The target was a JAB domain-containing protein from Candidatus Methanomassiliicoccus intestinalis.

Target sequence: MNRKRIWAIDVGLIESFNESAKASSPNEFASAMREENGVLTELVFLPGSIGSFTSATVPLHMLPIDFSLAGTVHSHPGYSNRPSDEDLHLFGSFGKVHIITCMPYDITSWRSYDKDGNEIKLEIVDI

The site spanned helices, strands and loops, with a mix of nonpolar, polar and charged side chains. The starting design, a 70-residue helical minibinder, could not be placed on the target with confidence.

Starting sequence: DEEEEKKIFKEIALSLIQFLKDQKNYLKRLKKKRRKRKLRLSLRRLAKEFVRNSKYFDDELYDQFLSVLN

Folding the sequences together gives this model.
């Protein structure tokens, strides 16, 4: 495995973003994600304007994000985890890996994408 | 410019406080002990990093922040 690339996701992170999505439903949940050694590990706060993918003007130096920011996750209130055109535009502008989860918000209901919107496969690990 | 930057910071800080509140409520419902511990540590790290990087923190926001972290 190339340790510079995002290749895996911790099962705990999947549980966390799905529980957050359930708690937020029918509103969308959005967050950034931190990585360690190519493994997505934990949620990181993302302000609503960035979390909605609508602002490139929020000063990043004001955020508690750092070099570990690997990408984003957000939820859809329906049963589709496929990106909209707006999602695709923002994937190209921000982050390396992007996850969309959808109903029923479980271990099988999410998909991951690269910055170009191509679906990518992440291994699920337990760390 | 400084006034606008301070306004943006306050909005970010309030959003962070709400995010921490929602995560704390999730933490209370989390059944697995290992996951609960990891989440608690993650939330504390996030709060500490935000405080460390903030030059516009005022007393009112600080009090709200403390109430969530308690």
């Amino acid at each position: 495995m190339n340790r510079k690339r995002i290749w895996a996701i911790d099962v705990g992170l999947i549980e966390s973003f799905n529980e957050s999505a359930k708690a937020s439903s029918p509103n969308e949940f959005a967050s950034a994600m931190r990585e360690e050694n190519g493994v997505l590990t934990e949620l990181v706060f993302l302000p609503g304007s960035i979390g909605s993918f609508t602002s490139a003007t929020v000063p990043l130096h004001m955020l508690p994000i750092d070099f570990s920011l690997a990408g984003t996750v957000h939820s859809h209130p329906g049963y589709s985890n496929r990106p909209s055109d707006e999602d695709l535009h923002l994937f190209g502008s921000f982050g390396k890996v992007h996850i969309i989860t959808c109903m029923p918000y479980d271990i099988t209901s999410w998909r991951s994408y690269d910055k170009d919107g191509n679906e990518i496969k992440l291994e699920i690990v337990d760390i | 410019d400084e006034e606008e930057e301070k306004k943006i910071f306050k909005e970010i800080a309030l959003s962070l406080i709400q995010f921490l509140k929602d995560q704390k409520n999730y933490l209370k419902r989390l059944k697995k002990k290992r996951r609960k511990r990891k989440l608690r540590l993650s939330l504390r790290r996030l709060a500490k990093e935000f405080v460390r990087n903030s030059k516009y923190f005022d007393d009112e926001l600080y009090d709200q922040f403390l109430s969530v972290l308690n």

All structures and binding effects described here were computed, and none was measured. Each candidate was compared with the parent sequence, meaning the best design up to that point.

The first candidate, F9→H, made no appreciable difference to the calculation and was not kept. It put a smaller, more polar ring into the binder's first helix, but neither version had a reliable pose from which to read contacts.

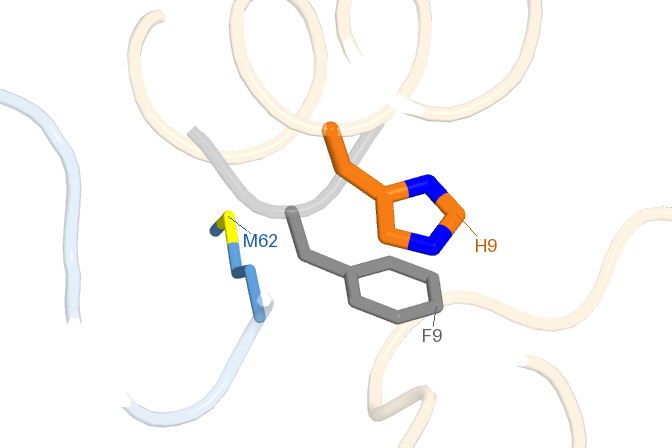
F9→H with target M62, showing the old side chain in gray, the new one in orange and the target residue in blue. Only one of the repeated predictions is pictured each time, with dashes for its possible hydrogen bonds; the description keeps to bonds found in a majority of the models.

The combination of S15→E, L46→Q and Q64→M was strongly favored and became the parent sequence. The binder now had a defined pose. In its first helix, E15 lay against target F45 and hydrogen-bonded to the backbone of target G48. In its second, Q46 touched target V44 and hydrogen-bonded to the backbone of target L43 and F45, a suitable role for an amide that can both donate and accept. Binder M64, in the third helix, made no lasting contact. The contacts pointed to positions 15 and 46, although no change was isolated.

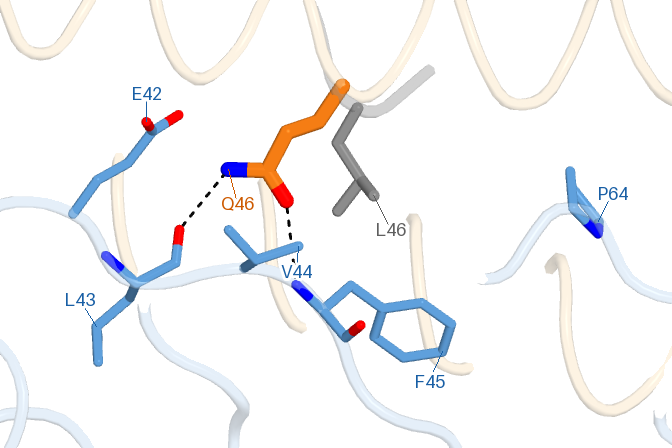
L46→Q with target E42, L43, V44, F45 and P64.

Q46→R was strongly disfavored by the calculation. The arginine gave up the backbone hydrogen bonds to target L43 and F45, forming a salt bridge with target D66 while sitting near the positive charge of target R34. Binder S42 lost its packing against target E42, and binder R45 its salt bridge to the same residue. A new hydrogen bond from binder Y26 to the backbone of target G12 did not compensate. A neutral amide appeared to suit this stretch of backbone much better than a long cation.

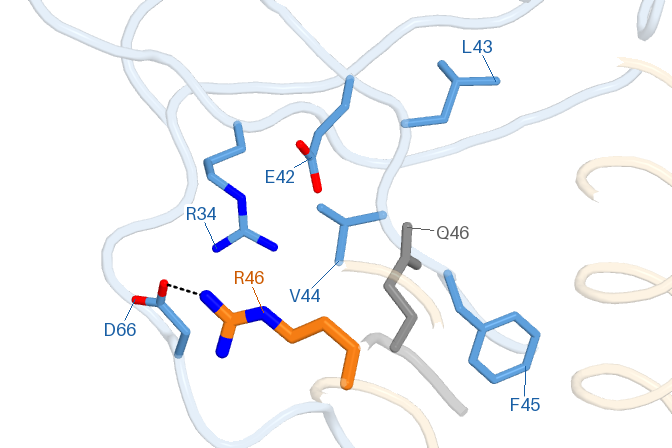
Q46→R with target R34, E42, L43, V44, F45 and D66.

A candidate carrying I12→V, F19→M and Q23→V, all in the first helix, was heavily disfavored. Binder I12 had reached target F45, P47 and L63, whereas the shorter valine reached only P47. Binder M19 kept target F45 but exchanged L43 for I50, and binder V23 lay against target F45 instead of hydrogen-bonding to S16 and S20. Binder E15 also lost its packing on target F45. Poorer coverage of the nonpolar surface was a plausible cause, though it could not be assigned to one change.

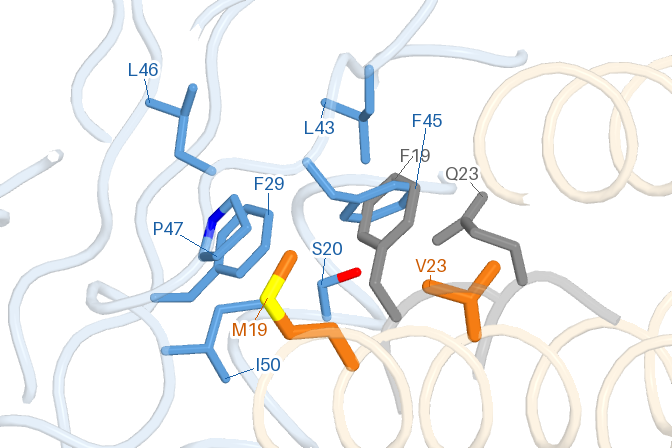
F19→M and Q23→V with target S20, F29, L43, F45, P47 and I50.

The calculation also strongly disfavored R35→V, K38→Y and R45→Q, made together in the second helix. Binder R35 had formed salt bridges with target D10 and D126, while valine merely grazed target I127. Binder Y38 lost the lysine's faint contacts with target E36 and I127, and binder Q45 lost the salt bridge to target E42. Removing so much positive charge opposite an acidic surface probably accounted for the result.

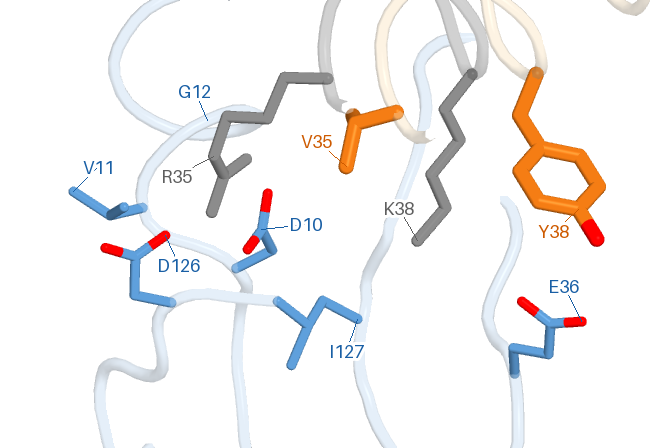
R35→V and K38→Y with target D10, G12, E36, D126 and I127.

S42→Y, in the second helix, was disfavored by a wide margin. The serine had hydrogen-bonded to target E42. The tyrosine instead bonded to the backbone of target L43 and V44 and lay against E42 and L43, while binder Q46 lost its bond to target L43 and its contact with V44. The large ring seemed to compete with the glutamine one turn away, making its contacts at a neighbor's expense.

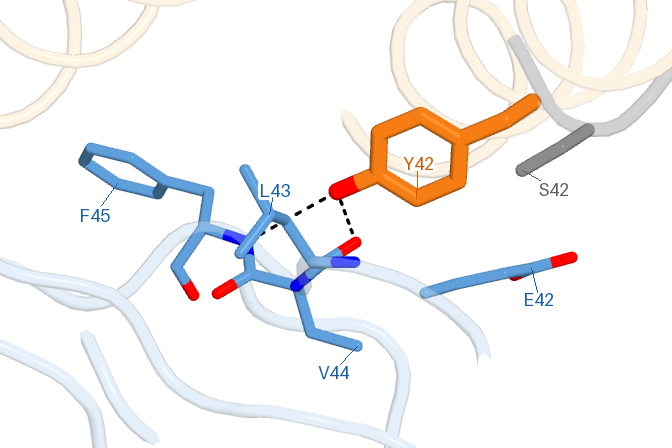
S42→Y with target E42, L43, V44 and F45.

E5→N was neither favored nor disfavored, and the parent sequence stayed as it was. Both side chains, near the start of the first helix, rested against target M62, suggesting that this contact did not need a negative charge.

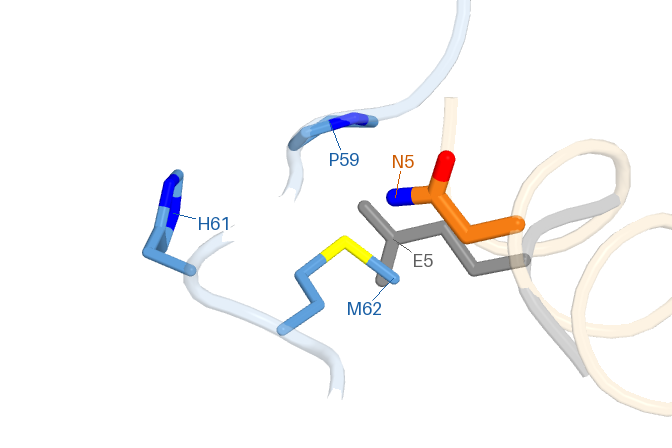
E5→N with target P59, H61 and M62.

The calculation was similarly indifferent to R45→I, which was not retained. The arginine had paired with target E42 but also sat near target R34, whereas isoleucine made no persistent contact. Attraction and repulsion may have roughly cancelled, leaving little to lose. Contacts shifted elsewhere too, with binder Y26 moving toward target G12 and binder F19 gaining target V44.

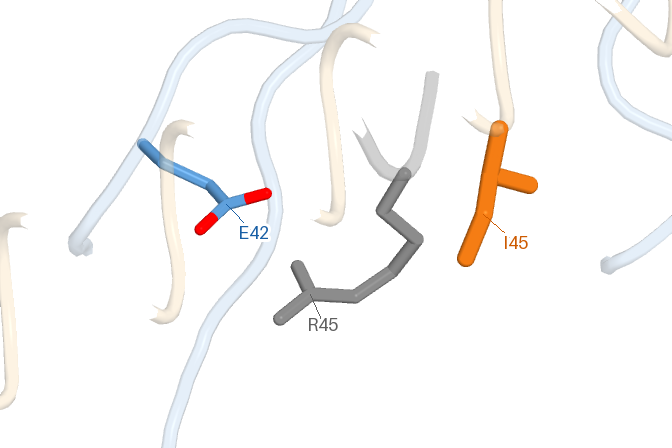
R45→I with target E42.

Together, L16→N, R35→M and K38→Y were strongly disfavored, and the binder could no longer be placed reliably. In the parent sequence, L16 of the first helix had lain against target F45, R35 had paired with target D10 and D126, and K38 had only brushed the target. A polar amide facing an aromatic ring and the loss of positive charge were both plausible liabilities, but their effects could not be separated.

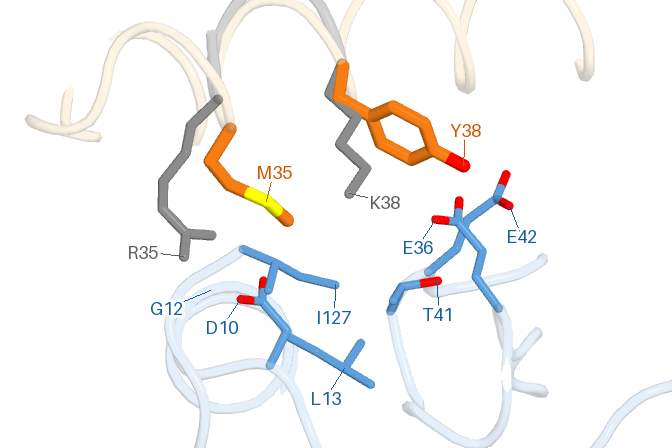
R35→M and K38→Y laid onto the parent sequence's pose, with target D10, G12, E36, E42 and I127.

Q23→L was favored by the calculation and was carried into the new parent sequence. The glutamine had hydrogen-bonded to target S16 and S20, while leucine packed against target S16 and L43. Binder D22 gained contact with target A23, and binder R35 touched target G12 and switched a salt bridge from target D10 to E15, although binder E5 left target M62. Leucine probably extended the nonpolar face beside binder F19, which can be worth more than hydrogen bonds that must compete with water.

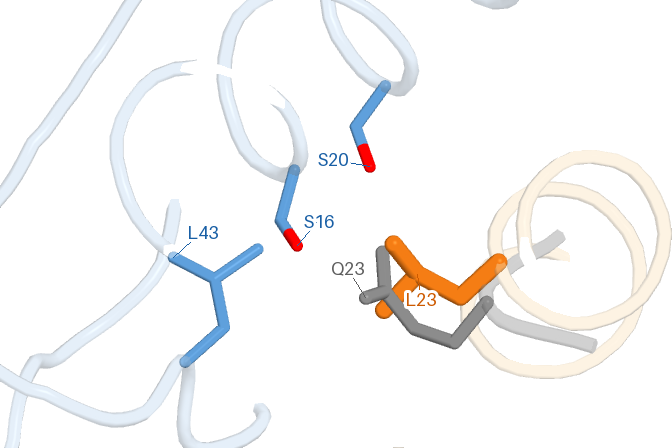
Q23→L with target S16, S20 and L43.

Against this parent sequence, the candidate with L16→V, K33→R and L39→V was disfavored. Binder V16 still touched target F45, and positions 33 and 39 in the second helix had no stable target contact before or after. The losses lay elsewhere, as binder F19, D22 and L23 parted from target F29, A23 and S16, respectively. Valine suits helices less well than leucine and may have altered the binder's own packing, but the contacts did not identify the responsible change.

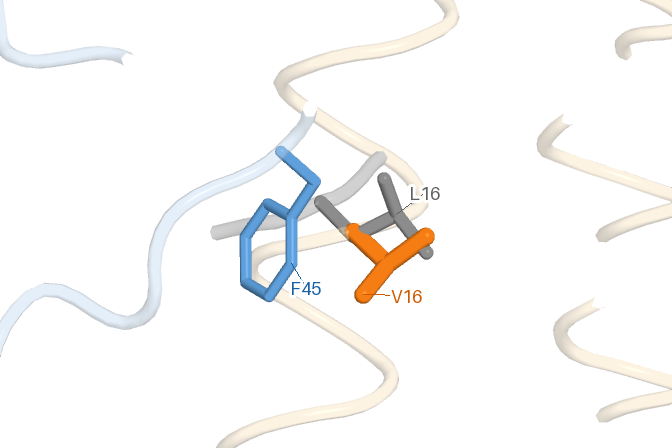
L16→V with target F45.

L30→T, in the loop between the first two helices, was disfavored as well. The leucine had only skimmed target E15, and threonine made no regular contact, while binder I12, F19 and D22 gained contacts with target L63, V44 and S20, respectively. The interface therefore did not explain the result, and an effect on the loop's shape remained only a possibility.

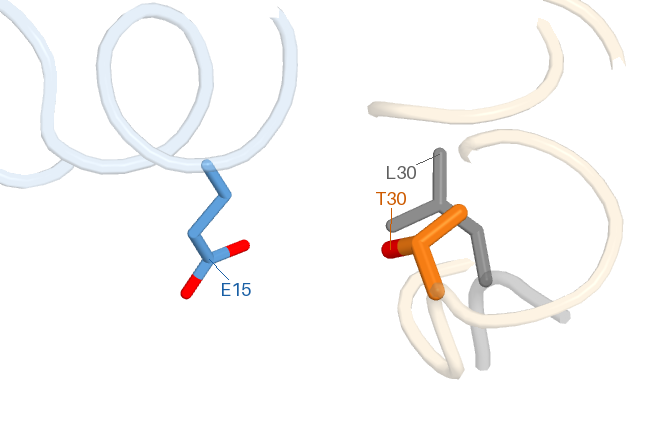
L30→T with target E15.

F9→H, L16→V and E60→D together came out about level with the parent sequence and were not adopted. Binder H9 lay against target M62 as phenylalanine had, V16 kept target F45, and position 60 in the third helix remained without a steady partner. Since L16→V was tolerated here, the earlier setback involving it more likely reflected K33→R, L39→V or the combination, although compensation in this candidate could not be excluded.

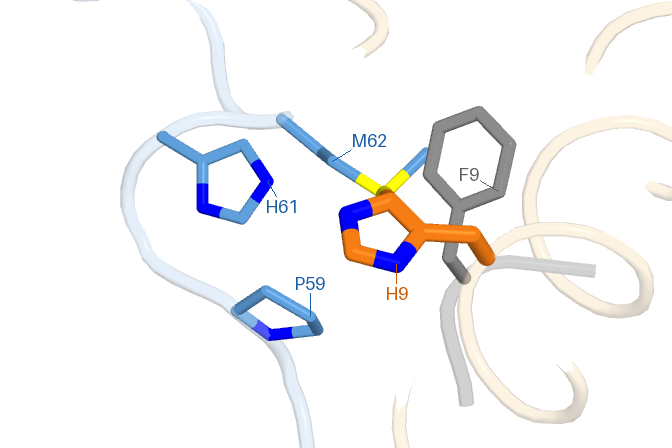
F9→H with target P59, H61 and M62.

The calculation heavily disfavored L16→Y, L23→Y and Q46→M, finding no dependable pose for the candidate. The binder's leucines had fitted against target F45, S16 and L43, where tyrosines may have been too bulky. Methionine, though close to glutamine in size, lacked the amide that had bonded to the backbone of target L43 and F45. Any of these changes could have contributed.

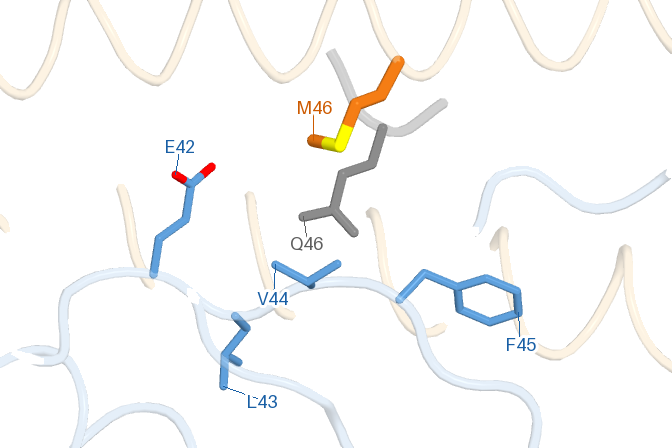
Q46→M with target E42, L43, V44 and F45.

Y26→R, late in the first helix, was strongly disfavored. The tyrosine had lain across target E15, S16 and E19 and hydrogen-bonded to that same E15. Arginine touched target A23 instead, and the whole pose shifted. Binder E5 gained target H61 and M62, but binder F19 lost target L43 and binder L23 lost target S16. Despite the nearby glutamates, the arginine formed no salt bridge, suggesting that this surface suited a flat ring with a hydroxyl better than a complementary charge.

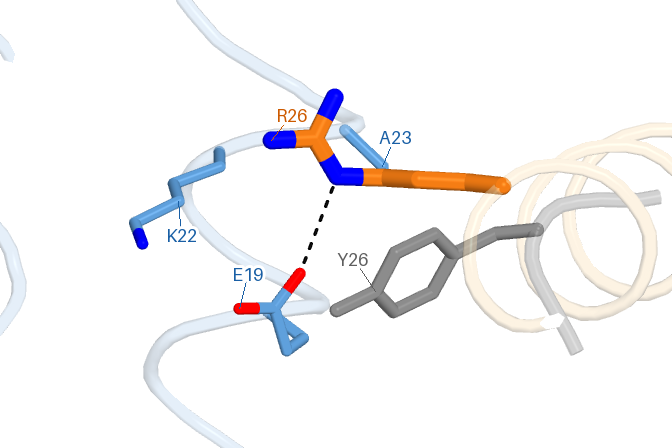
Y26→R with target E19, K22 and A23, with the old binder laid onto the new pose.

R45→H left the calculated result essentially unchanged and was not kept. Histidine made no sustained contact, giving up both the salt bridge to target E42 and the proximity to target R34. As with isoleucine, the result implied that this position contributed little on balance.

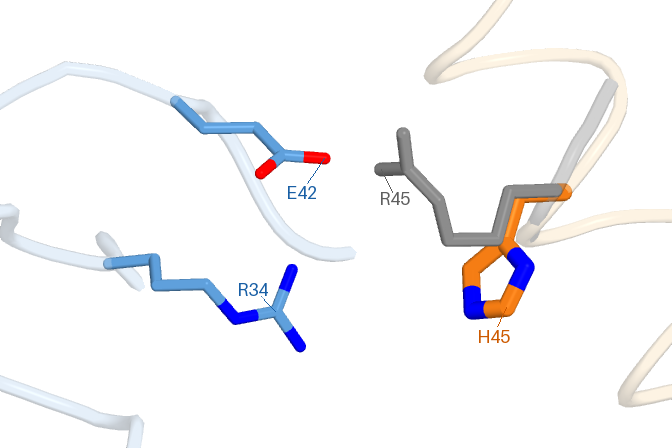
R45→H with target R34 and E42.

The best design overall carried S15→E, Q23→L, L46→Q and Q64→M. The calculation strongly favored it over the starting design and predicted its interface with confidence.

Final sequence: DEEEEKKIFKEIALELIQFLKDLKNYLKRLKKKRRKRKLRLSLRRQAKEFVRNSKYFDDELYDMFLSVLN

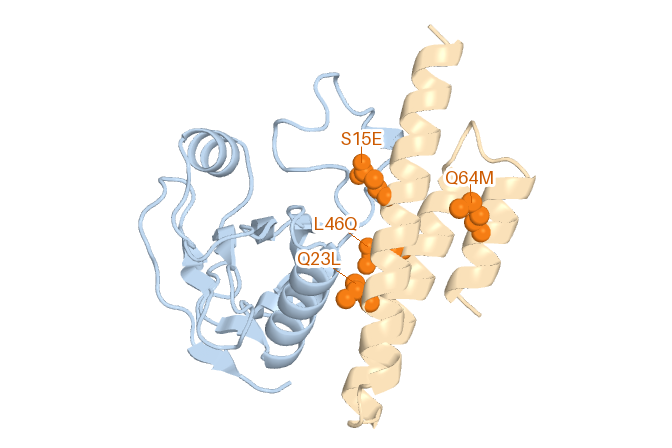
The whole final complex, with the target in pale blue, the binder in pale orange and the side chains that differ from the start as orange spheres.

The predictions favored a binder whose first helix presented a nonpolar face, with I12, L16, F19 and L23 covering the patch around target F29, L43, F45 and P47. Within that face, only the benefit of leucine over glutamine at position 23 was isolated. Beside it, binder E15 reached the backbone of target G48, and binder Y26 supplied a ring and a hydroxyl to the target helix bearing E15, S16 and E19. In the binder's second helix, the predictions favored a neutral amide at position 46 for the backbone of target L43 and F45, with a small polar residue at position 42 to leave it room. A positive charge at binder position 35, facing target E15 and D126, also looked useful, though it was only ever changed in combination.

Binder positions 5 and 45 tolerated the single changes tried, and positions 9 and 60 tolerated changes made together. The predictions argued against arginine at binder position 26 or 46, tyrosine at 42 and threonine at 30, and against combinations that reshaped several residues of the nonpolar face or stripped several positive charges from the second helix.